How can a small protein grip a surface where exposed backbone and greasy side chains lie among charged groups? It has to cover the nonpolar parts while leaving the polar ones suitable partners or access to water. That is the problem posed by this site on 6-carboxy-5,6,7,8-tetrahydropterin synthase from Myxococcota.

The target sequence is: MARAVFTVSEEVRFCYGHRLLDYVGRCARIHGHNARVELVLGAETLDRRGFVMDFGDLEEVARRFIDDTLDHRLLLRRDDPVIPSLTAAGEVFVALDENPTAEFLARFIFEALTARAIPLKAVRFWETETSVATYEP

The starting minibinder, 63 residues long, is: RIKRIEKSDDTYHVELENGSEFDAYFDDDTLWVEEVDGAEYNLSSFSAQFAAEIIFEVLELNR

Folding the sequences together gives this model.
């Protein structure tokens, strides 16, 4: 059995547009979501202030990352056939290694924030009010 | 560039400066964007970039 773990959670909201390649259905067309991301942090011990991580610090790092990379962005798989045209037109978009599904984005956010020293246990990505993908390695 | 957005019932009717028209609407919390006549659907660079602009403008209106 693992030892007891203190956990705290923070929520970040943003919006994005995307489409899925190799898909039959409406998701193959560009469409938009208001996303909600729950960041679950964990630690076996608390710091001297009694924190897993200061919520202010967590929010600052997470919000900055989201604002700089995902918020108000068109998210496309790197081989999307529209990319050459967008690039030639000087349009802004984010190219990702896989279809930008809720599952992939949960992992993408987990890895990016972990690289920024956030002690993440899980990321839960809400693509709609009821549809959630969880990445917990 | 968006010239005009008008909401009627559950649909946003969007006109671009170039005269192109789109309908944007929510269905199950997802914002869909469709060209009105559908004739120029092809989703070339033109459609893709304007769909994204419409998406972000409409999402902002619904904050």
């Amino acid at each position: 059995m693992a030892r007891a773990v203190f956990t705290v959670s923070e929520e970040v909201r943003f919006c994005y547009g995307h489409r899925l390649l190799d898909y039959v259905g409406r998701c193959a067309r560009i469409h938009g979501h208001n996303a909600r991301v729950e960041l679950v942090l964990g630690a076996e011990t608390l710091d001297r202030r009694g924190f897993v991580m200061d919520f202010g610090d967590l929010e600052e790092v997470a919000r900055r990352f989201i604002d700089d990379t995902l918020d108000h962005r068109l998210l496309l798989r790197r081989d999307d056939p529209v990319i050459p045209s967008l690039t030639a037109a000087g349009e802004v978009f984010v190219a990702l290694d896989e279809n930008p599904t809720a599952e992939f984005l949960a992992r993408f956010i987990f890895e990016a924030l972990t690289a920024r020293a956030i002690p993440l246990k899980a990321v839960r990505f809400w693509e709609t009010e009821t549809s959630v993908a969880t990445y917990e390695p | 560039r968006i010239k005009r957005i008008e909401k009627s019932d559950d649909t946003y009717h969007v006109e671009l400066e170039n005269g192109s028209e789109f309908d944007a609407y929510f269905d199950d919390d997802t914002l869909w964007v469709e060209e009105v006549d559908g004739a120029e659907y092809n989703l070339s660079s033109f459609s893709a970039q304007f769909a994204a602009e419409i998406i972000f403008e409409v999402l902002e209106l619904n904050r």

Structures and outcomes alike are computed, not measured, with each effect judged from a predicted interface. Each candidate is built from and compared with the reference, the best design so far.

What happens with L59K, in the binder's helix? Predicted affinity decreases sharply. Leu59 rests against the target's Cys15, whereas the lysine candidate cannot be placed with confidence. A charge is probably costly in this nonpolar contact.

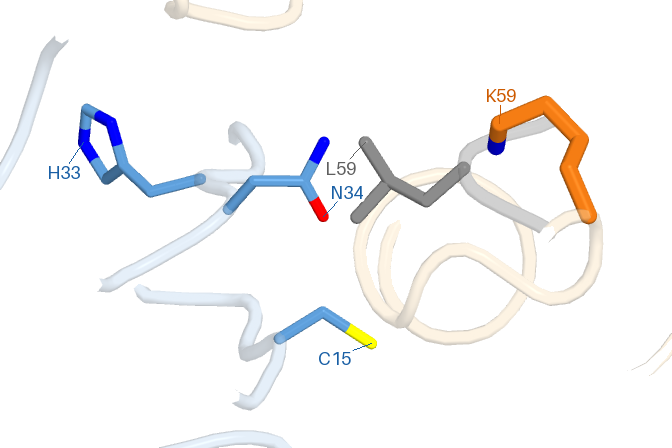
L59K, overlaid on the reference pose near target Cys15, His33 and Asn34, with the old side chain gray, the new one orange and target residues blue. The close-ups each come from a single predicted structure, whose polar contacts are dashed; the description keeps to bonds found in a majority of the models.

How do D27E, S45N and A52Y fare together? The calculation disfavors them. Glu27 preserves the salt bridge to target Arg26, and Tyr52 keeps alanine's contact with target Leu74 while hydrogen bonding to Glu91. Asn45, however, loses serine's contact with target Ser85. Added bonds do not guarantee improvement, and no single change can be blamed.

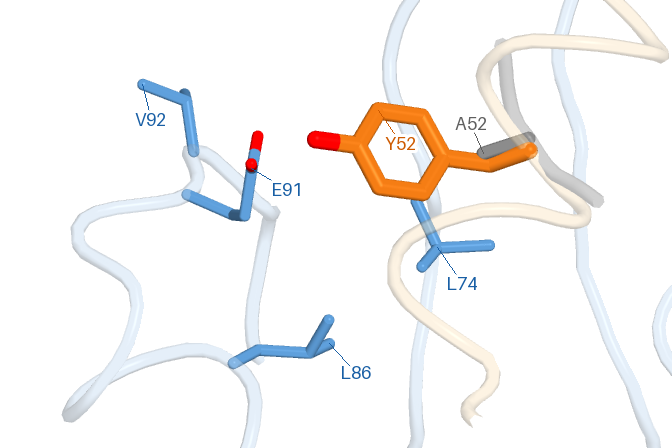
A52Y with target Leu74, Leu86 and Glu91.

What about V33A in a strand, with A48I and Q49E in the helix? This candidate scores below the reference, and its pose is uncertain. Val33 and Ala48 only graze target Ile30, while Gln49 lies against target Glu91. Putting one acid beside another could cause repulsion.

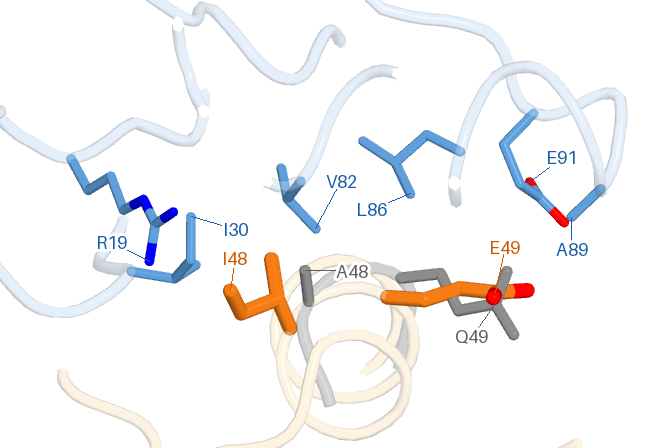
A48I and Q49E with target Ile30, Val82 and Glu91.

Suppose those helix positions take A48L and Q49N, with Y41G in a loop? Predicted affinity is about unchanged. Leu48 settles against target Ile30 and Val82, and the neutral Asn49 hydrogen bonds to Glu91, but removing Tyr41 gives up contact with target Arg29. Gains and losses may cancel.

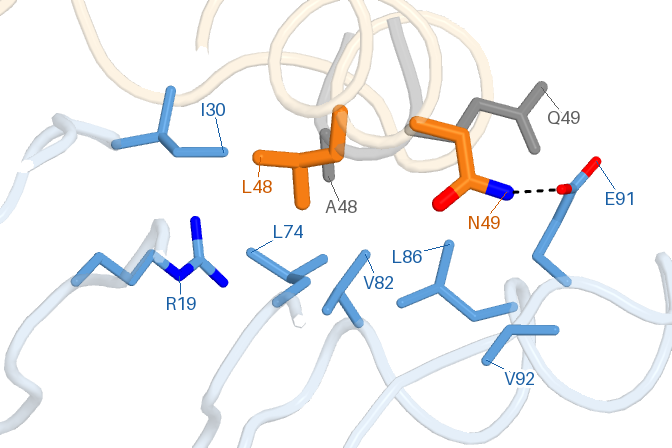
Q49N and A48L with target Ile30, Val82 and Glu91.

And Y41E, L43H and S45W? The candidate scores level with the reference. The binder's loop loses Tyr41's contact with Arg29 and Leu43's faint ones, while Trp45 meets target Ser85 as serine does. Tyr41 looks dispensable, and position 45 seems to have room.

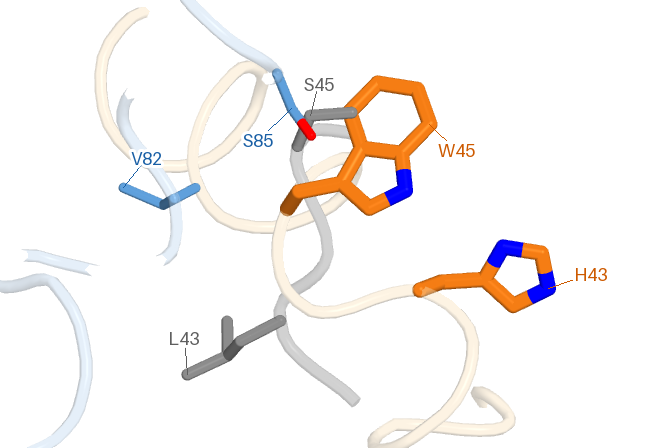
L43H and S45W near target Val82 and Ser85, with the old binder overlaid on the new pose.

Does L43F alone make a difference? The calculation shows no real preference. Leucine brushes target Arg19, Arg29 and Val82, and phenylalanine sits more firmly on Arg19. Rings often lie well against arginine, but this one brings no evident benefit.

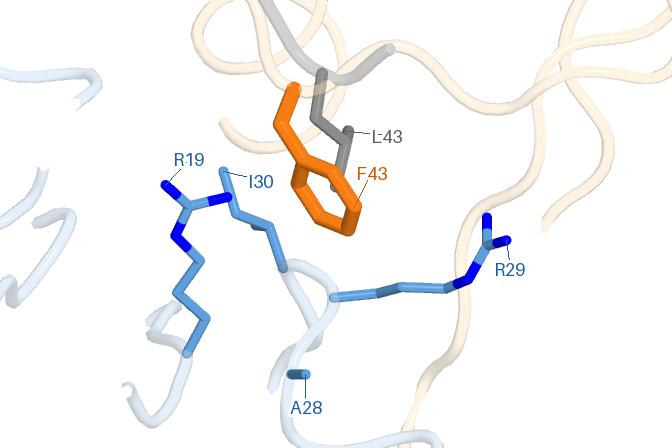
L43F with target Arg19, Arg29 and Ile30.

What follows from L31H and V33M in the strand, plus A51V in the helix? A much weaker binder is expected, with no reliable pose. In the reference, Leu31 lies over target Gly32 and hydrogen bonds to it backbone to backbone, while Ala51 touches Ile30. Histidine's polar ring may disrupt the pairing, though the other two changes add bulk as well.

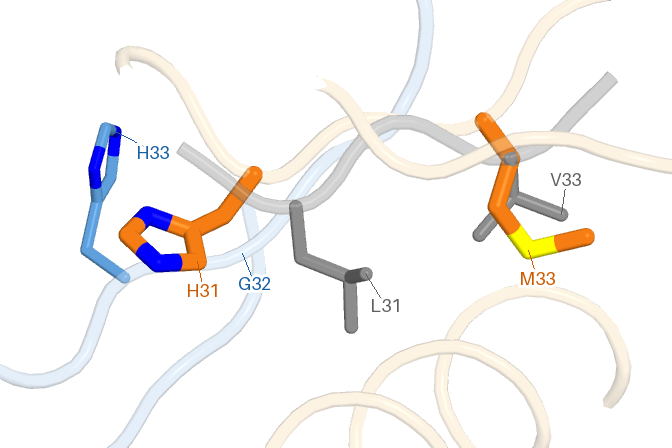
L31H and V33M with target Gly32 and His33.

What if L31H comes with D29R and W32F instead? Predicted affinity again falls steeply, and the placement is doubtful. The changes affect Asp29's hydrogen bond to the backbone of target Glu129, and Trp32's contacts with target Arg26, Cys27 and His31. Histidine at binder position 31 is common to both candidates, making it a suspect without isolating it.

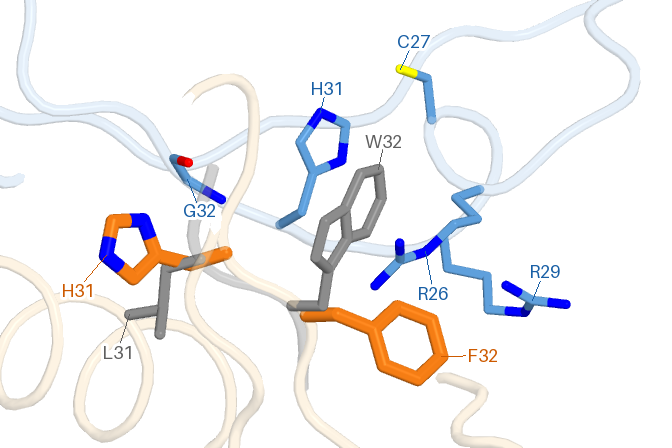
W32F and L31H with target Arg26, Cys27, His31 and Gly32.

Can the strand's end and nearby loops take E34I, E35L and Y41F? The set is disfavored by the calculation and yields no dependable pose. Glu34 only skims target Arg29, Tyr41 leans on it, and Glu35 has no lasting partner. Contacts explain little here, although losing two acids near an arginine may matter.

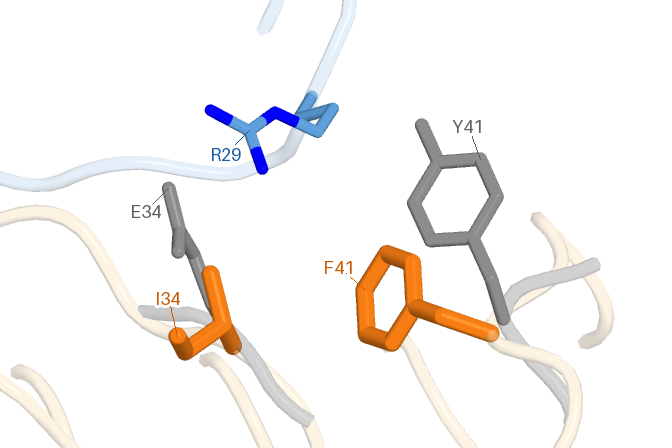
Y41F and E34I with target Arg29.

What does L31A do on its own? Predicted affinity increases. Alanine gives up leucine's side-chain contact with target Gly32 but keeps the backbone hydrogen bond. Elsewhere, the binder's Asp28 reaches target Thr128 and the Glu129 backbone, while Asp27 loses its salt bridge. A small side chain plausibly lets the strand seat more comfortably. This candidate becomes the reference.

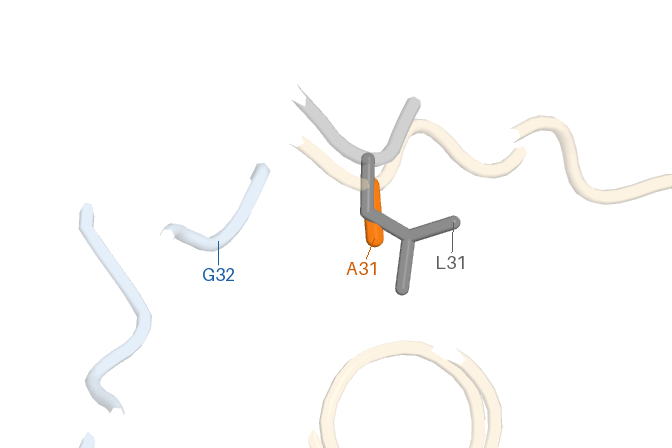
L31A with target Gly32.

How about S44N, F46E and A52M, around the start of the helix? Together they score above the reference. Ala52 hardly reaches target Leu74, whereas methionine spans Gly17, Ile30 and Leu74. Asn44 makes only glancing contacts, and position 46 has no steady partner before or after. A flexible nonpolar chain filling the gap is the likeliest explanation, though it is not tested alone. All three changes carry forward.

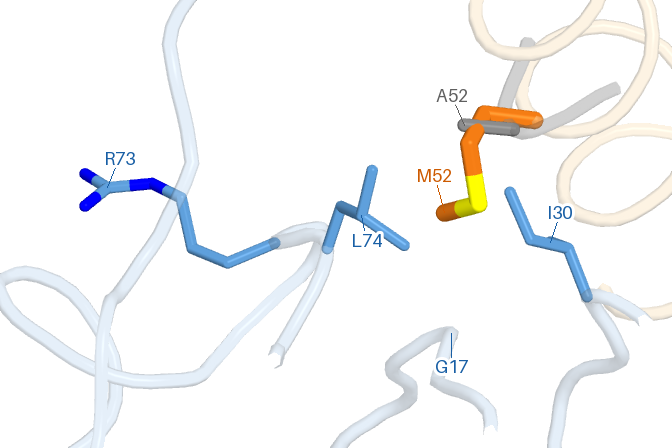
A52M with target Gly17, Ile30 and Leu74.

What comes of A31L, S45T and I55V? The result is expected to be a weaker binder. With Leu31 back on Gly32, Asp28 loses its hydrogen bonds, consistent with the earlier preference for alanine. But Thr45 also drops serine's contact with target Leu86, and the shorter Val55 keeps target His31 while losing Ile30, so the cost may be shared.

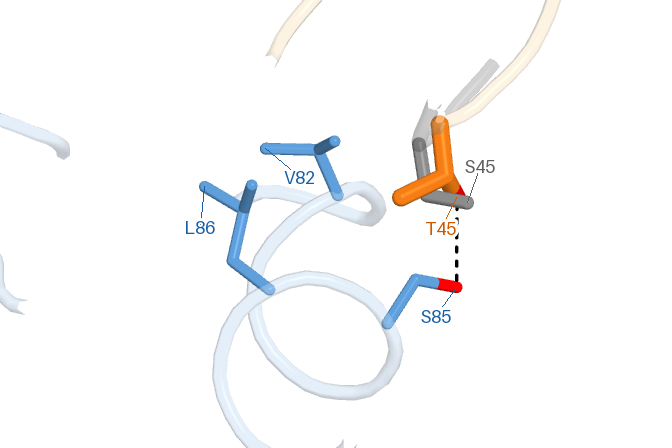
S45T near target Val82, Ser85 and Leu86, with the old binder overlaid on the new pose.

Does S45G, which removes that side chain, matter? Predicted affinity holds about steady. Serine's side-chain contacts with target Ser85 and Leu86 disappear, but the backbone hydrogen bond to Ser85 survives. The side chain appears to contribute little.

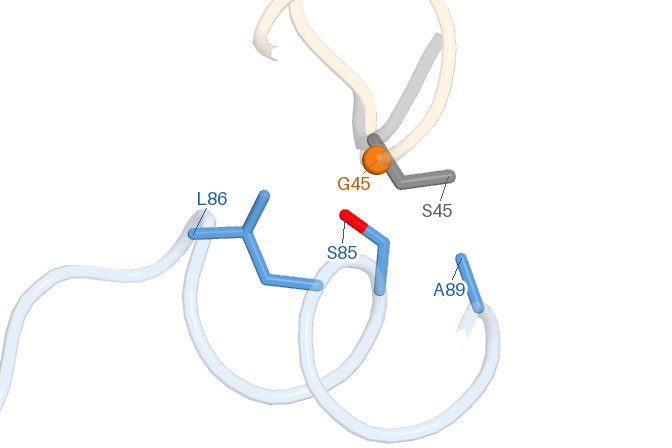
S45G with target Ser85, Leu86 and Ala89.

Where do the loop changes D28R and E40Q lead, with F56Q in the helix? They score below the reference. Arg28 loses aspartate's hydrogen bonds, and Gln40 draws back from target Arg29. Phe56 covers target Cys15, Tyr16 and His72, whereas glutamine scarcely reaches His72. Losing that broad aromatic surface is a plausible cause.

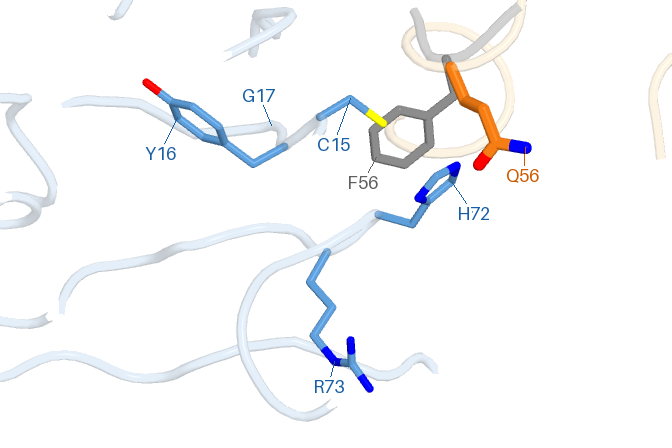
F56Q with target Cys15, Tyr16 and His72.

What of D28L by itself? The calculation rates it about equal to the reference. Leucine forfeits the hydrogen bonds to target Thr128 and Glu129, but also removes an acid from beside Glu129, which may compensate. Those bonds therefore seem an unlikely sole explanation for the earlier outcomes.

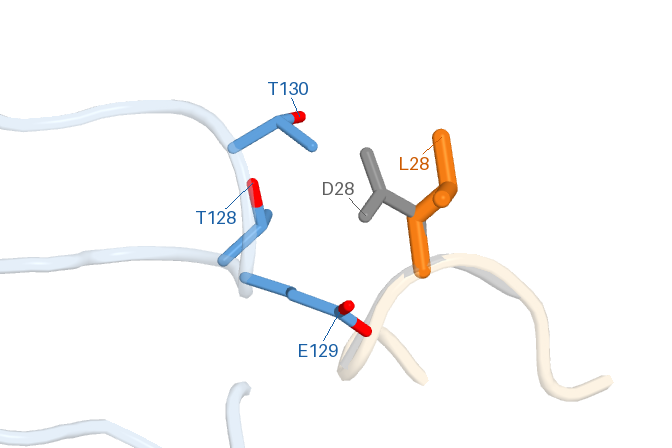
D28L with target Thr128, Glu129 and Thr130.

And V36A in a loop, with A51L and E60D in the helix? The calculation favors this candidate. Leu51 presses on target Ile30, which alanine only grazes in the reference. Asp60 hydrogen bonds to target His72, where the longer glutamate has no steady partner, and position 36 stays out of contact. Either helix change could be responsible, and all three are kept.

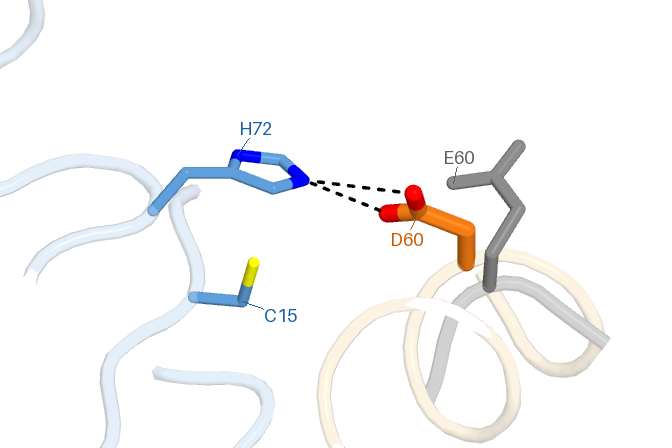
E60D with target Cys15 and His72.

This candidate is the best overall, combining L31A, V36A, S44N, F46E, A51L, A52M and E60D. It scores far above the starting design, and its interface is confidently predicted.

Its sequence is: RIKRIEKSDDTYHVELENGSEFDAYFDDDTAWVEEADGAEYNLNSESAQFLMEIIFEVLDLNR

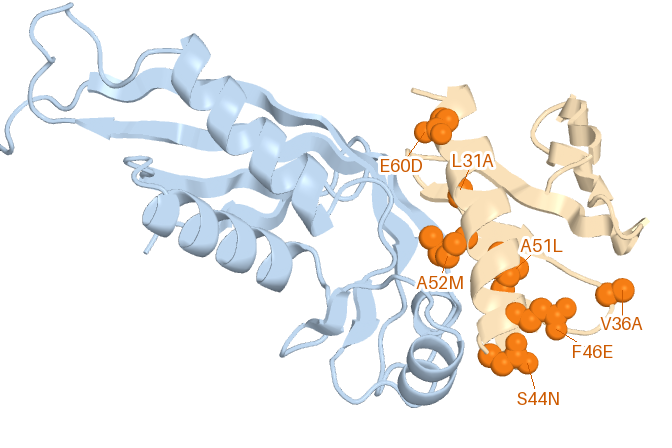
The final complex, with the target pale blue, the binder pale orange and side chains that differ from the start as orange spheres.

So what does this target want? The predictions favor a binder strand that pairs with the backbone of target Gly32, with a small alanine at binder position 31, flanked by Thr30 on target His33 and Trp32 on Arg26 and His31. They also favor a nonpolar helix face: Leu51, Met52 and Ile55 around target Ile30, aromatic Phe56 over Tyr16 and His72, and Leu59 against Cys15. At the edges, the binder's Asp29 pairs with the backbone of target Asn34, and Asp60 offers His72 a short polar partner.

Binder positions 28, 41, 43 and 45 tolerate some substitution with little predicted effect. The clearest things to avoid are lysine at binder position 59 and bulk at 31. With less certainty, because they come in combinations, the predictions also argue against a polar replacement for Phe56 and an acid facing target Glu91.